# Binding a minibinder to acetolactate synthase from Azorhizobium

Target, acetolactate synthase (the sequence may be one domain of it): MSDHAQVPAGAHYRLVVEAAADANVLLRLLEPFVIHDVLPHRIDVAHANDALQVELEITAAPEIADRLESRLRAMVPVFDVAMACLRPAPVLTAA

Starting minibinder, the first parent sequence: MSEEELRREYKRKLERRAMGFMKMFKSIKESGGFTPEEIKRMEEAAMKWLERLAEELEEELEEALEELEEQ

Backbone model:
């Protein structure tokens, strides 16, 4: 059982989002992150196969990461979302 | 919670979300591969997005204030 005292700790995830090659789509991909107050550590964008591939690295609680993945997959211009956990959440006990 | 505290919390929320959005947007522009026209369209879309964010938070604040007054 973990309990965070002051600074929320989360797992480290990498998300790769493939979406329609359109600048407006790219900005819409940011909405779930803003709503959940998750600021990615790194964002890389590449154009490939008439699509945008957006790679994001985040730290978030697992349930938040799952919601982000689900919201991204639900967007019409999003073709695919792959998510990998790079580092699990630290286990903390606090008084 | 007082009305003043509630307004202050929503102002901080707006500031945090707007700053987070702009930081992500800057990172995207710096990734490269966009034409000046694409960047201009992205900037216009970003401004509309920020305006909508502010409107939505103001609506949420007004709803929260109404609930506070009604008890």
């Amino acid at each position: 059982m973990s309990d965070h005292a002051q600074v929320p700790a989360g797992a480290h995830y990498r998300l790769v989002v493939e979406a329609a090659a359109d600048a407006n789509v790219l900005l819409r991909l940011l909405e779930p992150f803003v709503i959940h107050d998750v600021l990615p550590h790194r964002i890389d964008v590449a154009h490939a196969n008439d699509a945008l591939q957006v790679e994001l690295e985040i730290t978030a609680a697992p349930e938040i990461a799952d919601r982000l993945e689900s919201r991204l997959r639900a967007m019409v211009p999003v073709f695919d979302v792959a998510m990998a956990c790079l580092r699990p959440a630290p286990v903390l006990t606090a008084a | 919670m007082s009305e003043e505290e509630l307004r202050r919390e929503y102002k901080r929320k707006l500031e945090r979300r707007a700053m987070g959005f702009m930081k992500m947007f800057k990172s995207i522009k710096e990734s490269g591969g966009f034409t000046p026209e694409e960047i201009k369209r992205m900037e216009e879309a970003a401004m509309k997005w920020l305006e909508r964010l502010a409107e939505e938070l103001e609506e949420e604040l007004e709803e929260a204030l109404e609930e506070l007054e009604e008890q």

Structures and binding effects alike were computed by a structure prediction model, and no experiment has confirmed any of them.

## The Asp37 contact, the loop and the start of helix 2

The first round made the change R17S. Arg17, on the binder's helix 1, formed a salt bridge with the target's Asp37, hydrogen-bonded through its side chain to the backbone of Val34 and Ile35, and packed against both residues. A quick pass on R17S: it was predicted to hurt binding, so the parent sequence stayed as it was. Ser17 could not be placed reliably in the model. The likely reason is that serine is short and uncharged, so it cannot replace a salt bridge to an aspartate.

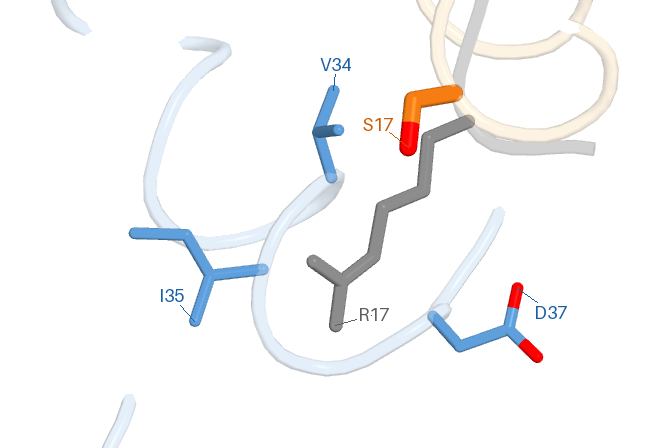
Close-up of R17S, with the old side chain in gray, the new one in orange and the target's Val34, Ile35 and Asp37 in blue. Dashes in these pictures mark polar contacts in a single prediction; a bond that most other predictions lack is treated as absent in the text.

The next round turned to the loop between the helices with G33L. Gly33 made only slight contact with the target's His47. The predicted affinity of the G33L variant, set against the parent sequence, came out far behind, and the change was dropped. Leu33 had no dependable position, so its contacts cannot explain the loss. One possibility is that a bulky side chain suited this spot in the loop poorly.

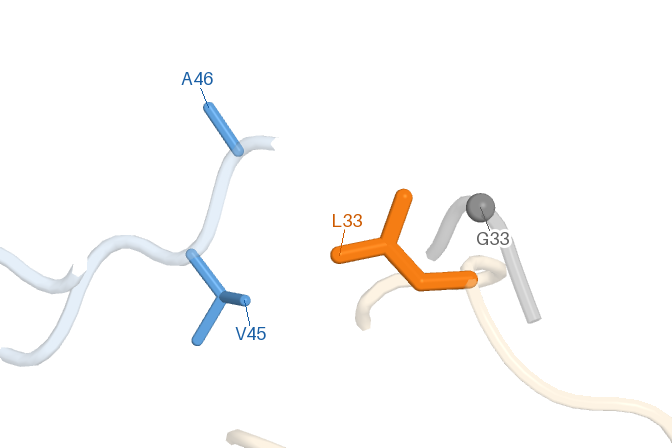
Close-up of G33L, with the target's Val45 and Ala46.

M42L followed, near the start of helix 2, where Met42 packed against the target's Ala23. The model suggested that the M42L variant bound the target much more strongly than the parent sequence did, and it became the new parent. Leu42 kept Ala23 and added Leu27, while the binder's Ala45 gained contacts with Ala23, Asn24 and Leu27. A few contacts elsewhere were lost, including Phe34 with Leu26. Leucine probably suits this nonpolar patch, though the contacts alone do not account for so large a gain.

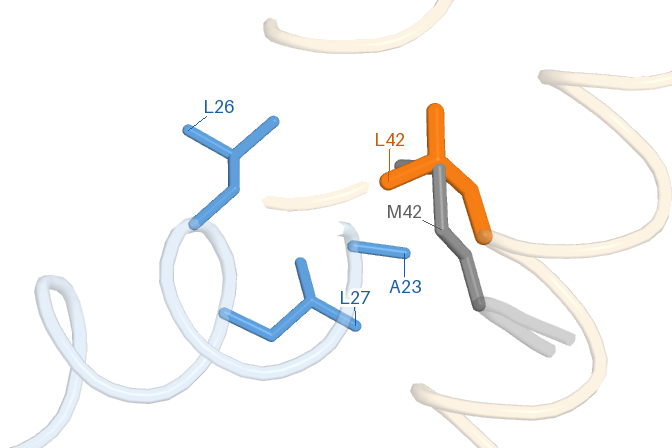
Close-up of M42L, with the target's Ala23, Leu26 and Leu27.

## Along helix 1

Three changes on helix 1 came together next: R16F/F21M/I28M. In the new parent, Arg16 only grazed Asp37, Phe21 packed on Leu27 and Leu30, and Ile28 sat among Leu26, Leu30, Ile43 and Val45. Predicted binding after R16F/F21M/I28M was far weaker, and the parent sequence was kept. None of the three new side chains could be placed with confidence. Removing a positive charge near Asp37 may have contributed, but the round cannot separate the three effects.

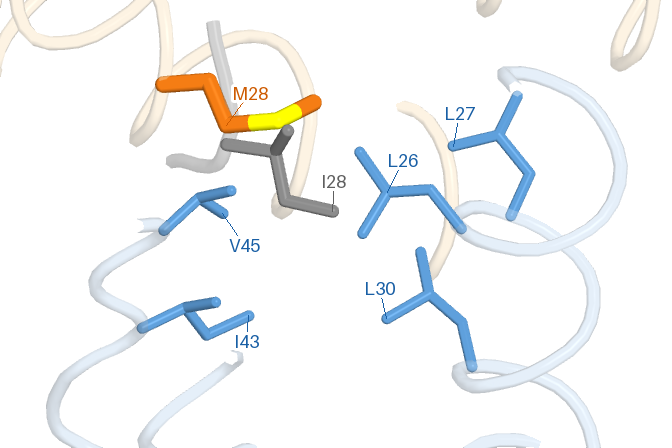
Close-up of I28M, laid onto the earlier design's pose, with the target's Leu26, Leu27, Leu30, Ile43 and Val45.

G20N then changed a helix 1 residue that had no side chain to offer and only brushed the target's Leu39. A quick pass on G20N: it was predicted to help binding, and the variant was carried forward. Asn20 hydrogen-bonded to Asp37. A polar amide is a natural partner for a carboxylate, which probably explains the gain.

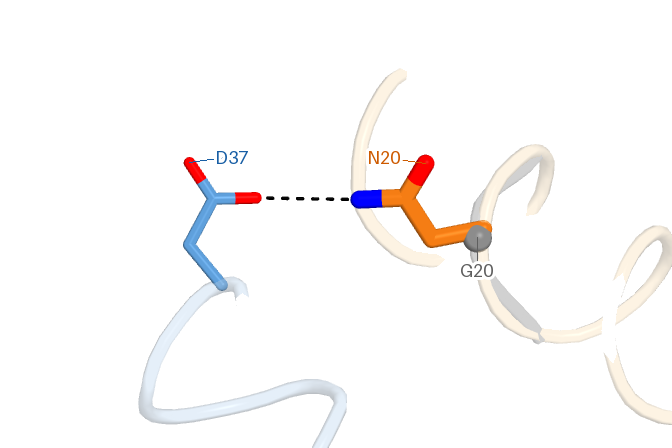
Close-up of G20N, with the target's Asp37.

The following round combined M19R/S27M/R41A. Met19 had no lasting contact with the target, Ser27 packed against Ile43, and Arg41, on helix 2, sat at the margin of Ala23. The predicted affinity of the M19R/S27M/R41A variant, set against the parent sequence, came out ahead, so all three changes were kept. Met27 now reached His41 and Arg42 as well as Ile43, while Arg19 and Ala41 added nothing clear. The longer, nonpolar side chain at position 27 is the likeliest contributor, but no variant tested it alone.

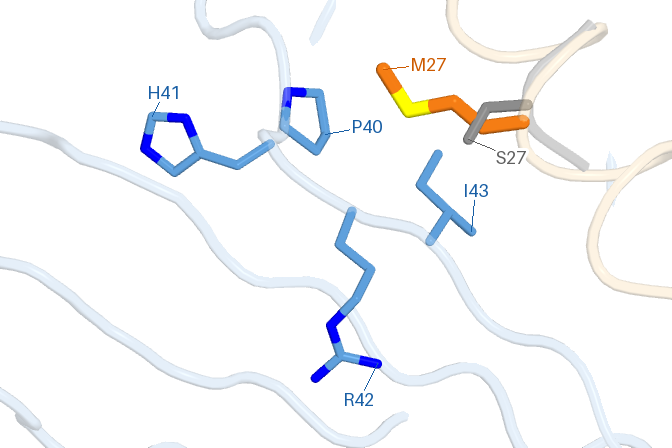
Close-up of S27M, with the target's Pro40, His41, Arg42 and Ile43.

## The helix 1 edge and Ala46

R17K/K23I/A46G touched both helices. In the current parent, Arg17 packed on Val34, Lys23 packed on Leu39, and Ala46, on helix 2, lightly touched Leu27. The model suggested that the R17K/K23I/A46G variant bound the target less strongly than the parent sequence did, and it was set aside. Lys17 gained a salt bridge with Asp37 and a hydrogen bond to the backbone of Val34, and Ile23 still packed on Leu39. Meanwhile Trp49 and Ala45 lost contacts with Leu27. Glycine at position 46 may have loosened helix 2, but this round alone could not show it.

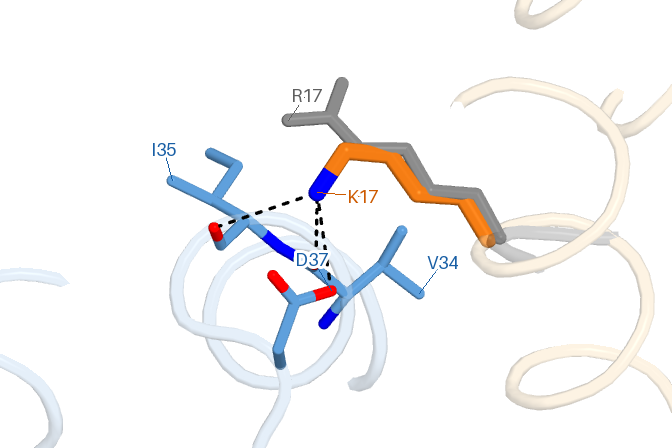
Close-up of R17K, with the target's Val34, Ile35 and Asp37.

A46G returned in R8K/F25L/A46G. Arg8 had no stable contact with the target, Phe25 packed on Leu27, and Ala46 was still at the edge of Leu27. Predicted binding after R8K/F25L/A46G was far weaker, so the parent did not change. Leu25 made much less of Leu27, and Ala45 lost its contacts with Ala23, Asn24 and Leu27. The smaller, non-aromatic side chain at position 25 may have covered Leu27 less well, though the changes were not separated.

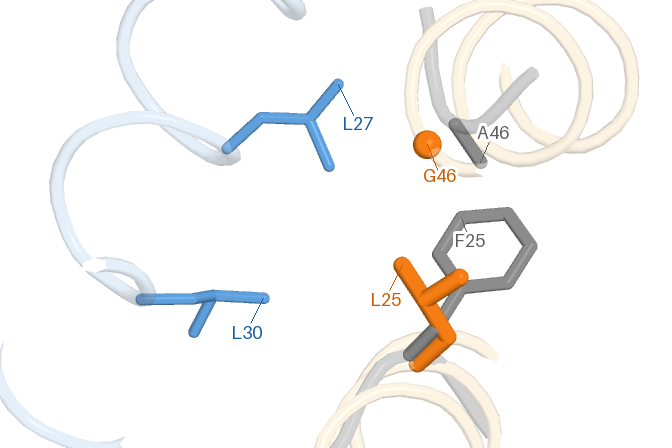
Close-up of F25L and A46G, with the target's Leu27 and Leu30.

A46G was then made alone, again replacing an alanine that made only marginal contact with Leu27. A quick pass on A46G: it was predicted to hurt binding, and the parent sequence stood. Gly46 touched Leu27 as slightly as before, and Met24 even gained Val34, so the contacts do not explain the loss. Glycine's greater flexibility within a helix is a plausible cause.

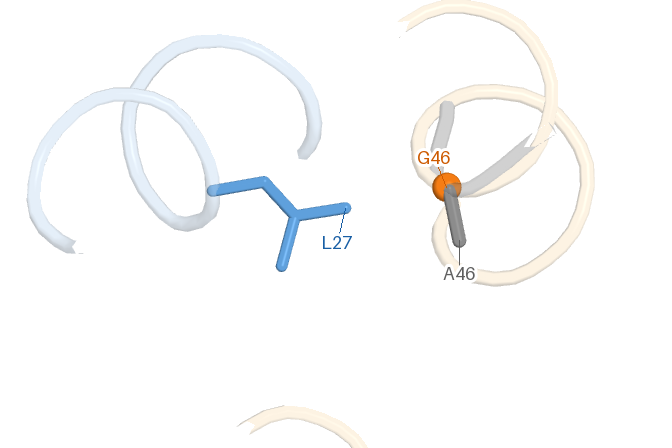
Close-up of A46G, with the target's Leu27.

## The acidic neighbor Glu31

E56D changed a helix 2 residue whose negative charge lay near that of the target's Glu31. The predicted affinity of the E56D variant, set against the parent sequence, came out about even, and the parent was retained. Asp56 made no lasting contact. The shorter side chain probably eased some repulsion, but it kept the negative charge and brought no new attraction.

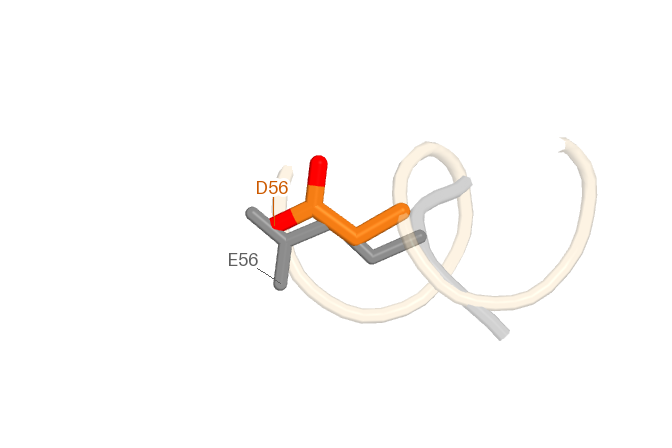
Close-up of E56D, where no target residue is close enough to be drawn.

The next variant, I28L/L42F/R52D, reached across both helices. Ile28 packed on Leu26, Leu30, Ile43 and Val45, Leu42 on Ala23 and Leu27, and Arg52 formed a salt bridge with Glu31. The model suggested that the I28L/L42F/R52D variant bound the target much less strongly than the parent sequence did, and it was not adopted. Leu28 kept only Leu26, Phe42 exchanged Leu27 for Leu26, and Asp52 had no stable contact. Reversing the charge opposite Glu31 was probably costly, but the other two changes may share the blame.

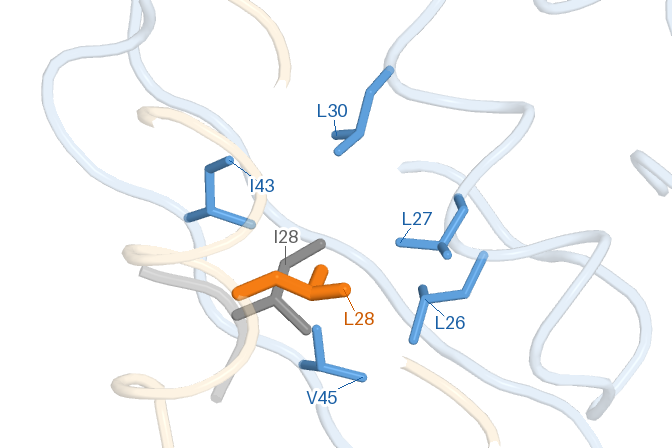
Close-up of I28L, with the target's Leu26, Leu27, Leu30, Ile43 and Val45.

R17K/K23I/W49F brought back two earlier changes alongside a new one. Arg17 packed on Val34 and Lys23 on Leu39. Trp49 packed on Leu27, Glu31 and Val34, and its side chain hydrogen-bonded to the backbone of Leu27. Predicted binding after R17K/K23I/W49F was about the same, so the parent was left alone. Phe49 kept the packing but lost the hydrogen bond, while Lys17 gained a salt bridge with Asp37. Those effects may have offset one another, since phenylalanine is aromatic but cannot make tryptophan's side-chain hydrogen bond.

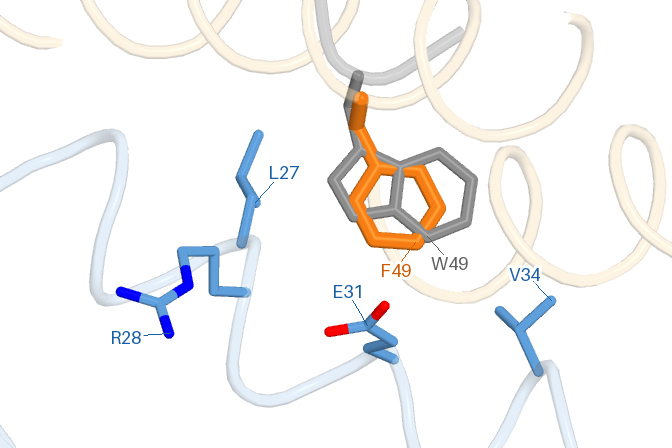
Close-up of W49F, with the target's Leu27, Arg28, Glu31 and Val34.

## The nonpolar face of helix 1 and Phe34

M24Q/F25V/M27P changed three neighboring positions on helix 1. Met24 packed on Leu30, Phe33, Pro40 and Ile43, Phe25 on Leu27, and Met27 on His41, Arg42 and Ile43. A quick pass on M24Q/F25V/M27P: it was predicted to hurt binding badly, and the parent sequence was kept. Gln24 lost Phe33 and Ile43, Val25 made only glancing contacts, and Pro27 had no stable contact. Proline tends to disrupt helices, which may be part of the reason, although the three effects remain entangled.

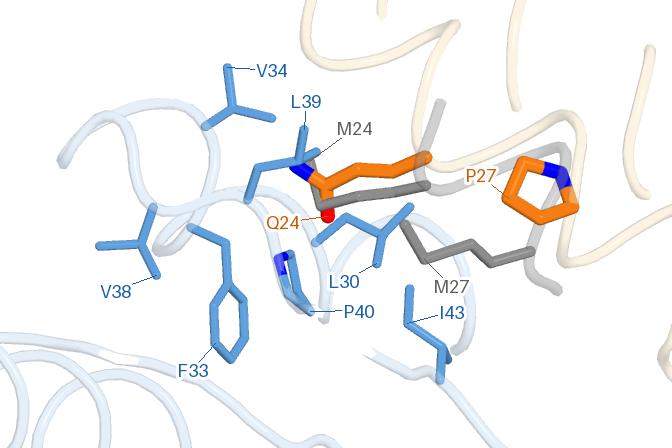
Close-up of M24Q and M27P, with the target's Leu30, Phe33, Val34, Val38, Leu39, Pro40 and Ile43.

F34L was a single change in the loop, where Phe34 packed on Leu26, Val45 and His47. The predicted affinity of the F34L variant, set against the parent sequence, came out behind, so Phe34 remained. Leu34 kept only Val45, and Ala45 lost its contacts on helix 2. Leucine is smaller and lacks the aromatic ring, so it probably covered this patch less fully.

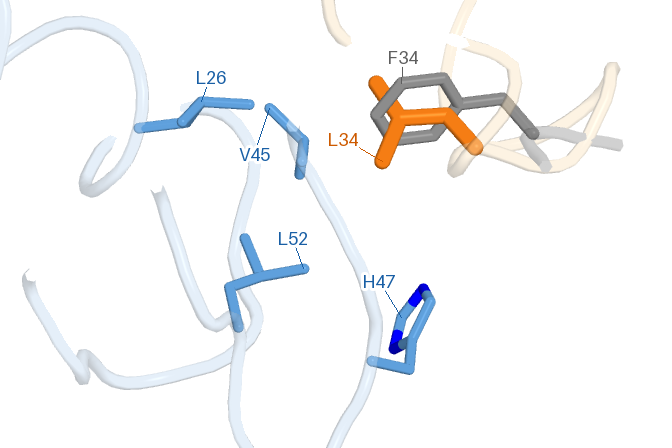
Close-up of F34L, with the target's Leu26, Val45, His47 and Leu52.

M27Y/I28V/A46Q came next. Met27 packed on His41, Arg42 and Ile43, Ile28 on Leu26, Leu30, Ile43 and Val45, and Ala46 lay at the edge of Leu27. The model suggested that the M27Y/I28V/A46Q variant bound the target much less strongly than the parent sequence did, and it went no further. Tyr27 kept only Ile43, Val28 lost Ile43, and Gln46 still hardly met Leu27. Valine's smaller size may explain the lost contact at position 28, but the overall drop cannot be assigned to one change.

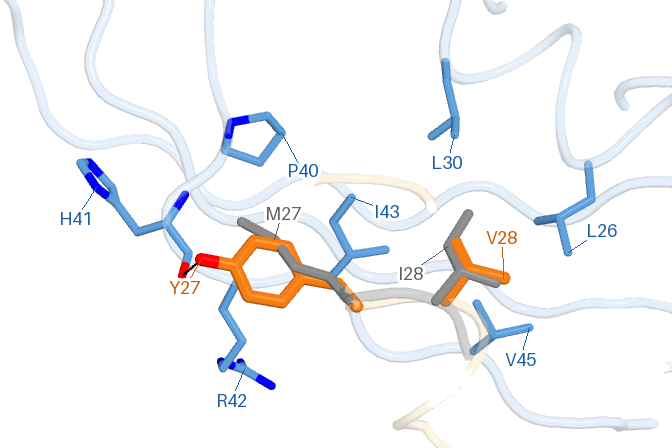
Close-up of I28V and M27Y, with the target's Leu26, Leu30, Pro40, His41, Arg42, Ile43 and Val45.

K23I was then tried by itself, at the position where Lys23 packed on Leu39. Predicted binding after K23I was about the same, and the parent sequence was unchanged. Ile23 also packed on Leu39. Both side chains offer nonpolar surface to a leucine, which probably makes them interchangeable here.

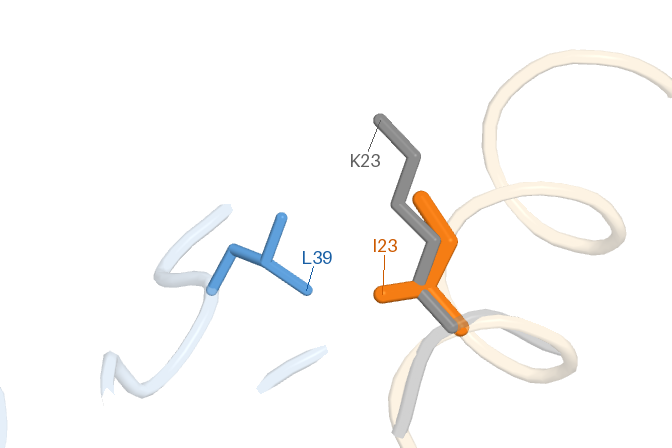
Close-up of K23I, with the target's Leu39.

K23R/I28R/A41S altered that position again, along with two others. Lys23 packed on Leu39, Ile28 on Leu26, Leu30, Ile43 and Val45, and Ala41 only skirted Ala23. A quick pass on K23R/I28R/A41S: it was predicted to hurt binding severely, and the parent stayed in place. None of the new side chains had a reliable position. A charged arginine is poorly suited to the nonpolar surroundings of position 28, which may be the main problem, though it was not tested alone.

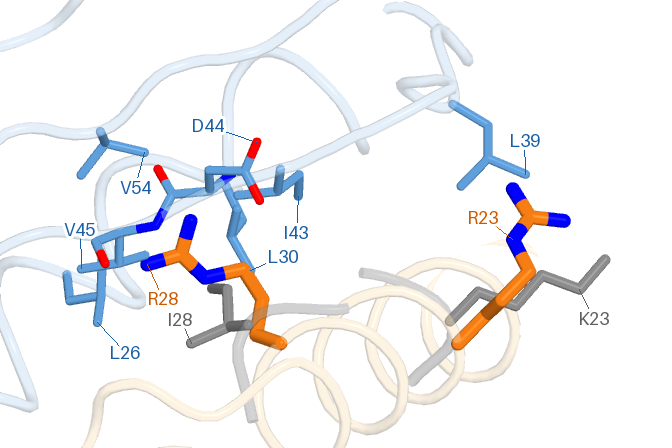
Close-up of I28R and K23R, laid onto the earlier design's pose, with the target's Leu26, Leu30, Leu39, Ile43, Asp44, Val45 and Val54.

## The ends of the helix 1 contact

R16Q/S31D/E38M changed polar and charged residues. Arg16 held a salt bridge with Asp37, Ser31 packed on Asp44 and hydrogen-bonded through its side chain to the backbone of Val45, and Glu38, on helix 2, made slight contact with His47. The predicted affinity of the R16Q/S31D/E38M variant, set against the parent sequence, came out behind, and the change was not kept. Gln16 lost the salt bridge, and Asp31 kept its contacts but put a negative charge beside Asp44. Met38 gained nothing clear. Unfavorable charge changes near the two aspartates are a likely cause, though the round does not separate them.

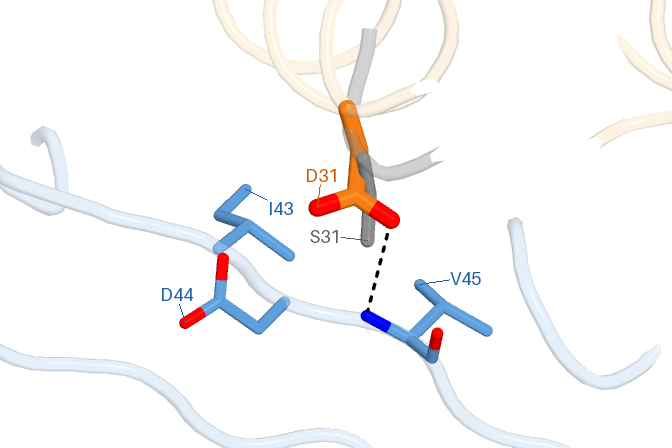
Close-up of S31D, with the target's Ile43, Asp44 and Val45.

The overall best was therefore the variant carrying M42L, G20N and M19R/S27M/R41A, with predicted binding far stronger than that of the starting design.

Final design: MSEEELRREYKRKLERRARNFMKMFKMIKESGGFTPEEIKALEEAAMKWLERLAEELEEELEEALEELEEQ

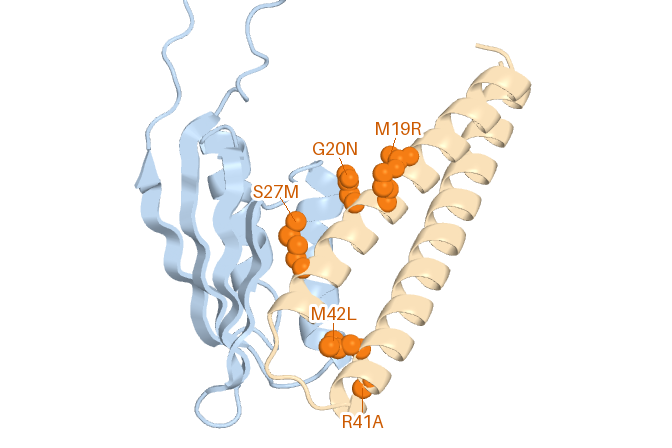
The whole final complex, with the target in pale blue, the binder in pale orange and the side chains that differ from the start shown as orange spheres.

## What this target wants from a binder

The predictions favor a nonpolar face on helix 1, set against the target's Leu26, Leu27, Leu30, Ile43 and Val45. Phe21, Phe25 and Ile28 carry much of it, and every variant that altered them fell far behind, though always in company with other changes. Met24 and Met27 extend the face toward Pro40 and His41. Here too, the evidence comes from combined changes.

On helix 2, leucine at position 42 has the clearest support, because M42L was tested alone. Alanine is favored over glycine at position 46, and in the loop Phe34 is favored over leucine and Gly33 over leucine.

Asp37 calls for polar or positively charged partners. Asn20 helped by itself, and serine at position 17 hurt, while lysine there appeared in a variant that broke even. Arg16 and Arg52 plausibly help by facing Asp37 and Glu31, but neither was isolated. Position 23 tolerates lysine or isoleucine against Leu39.

The things to avoid are charge in the nonpolar face, proline within helix 1, and new negative charge near Glu31 or Asp44. All three cautions rest on combined changes, so they are sensible expectations rather than settled rules.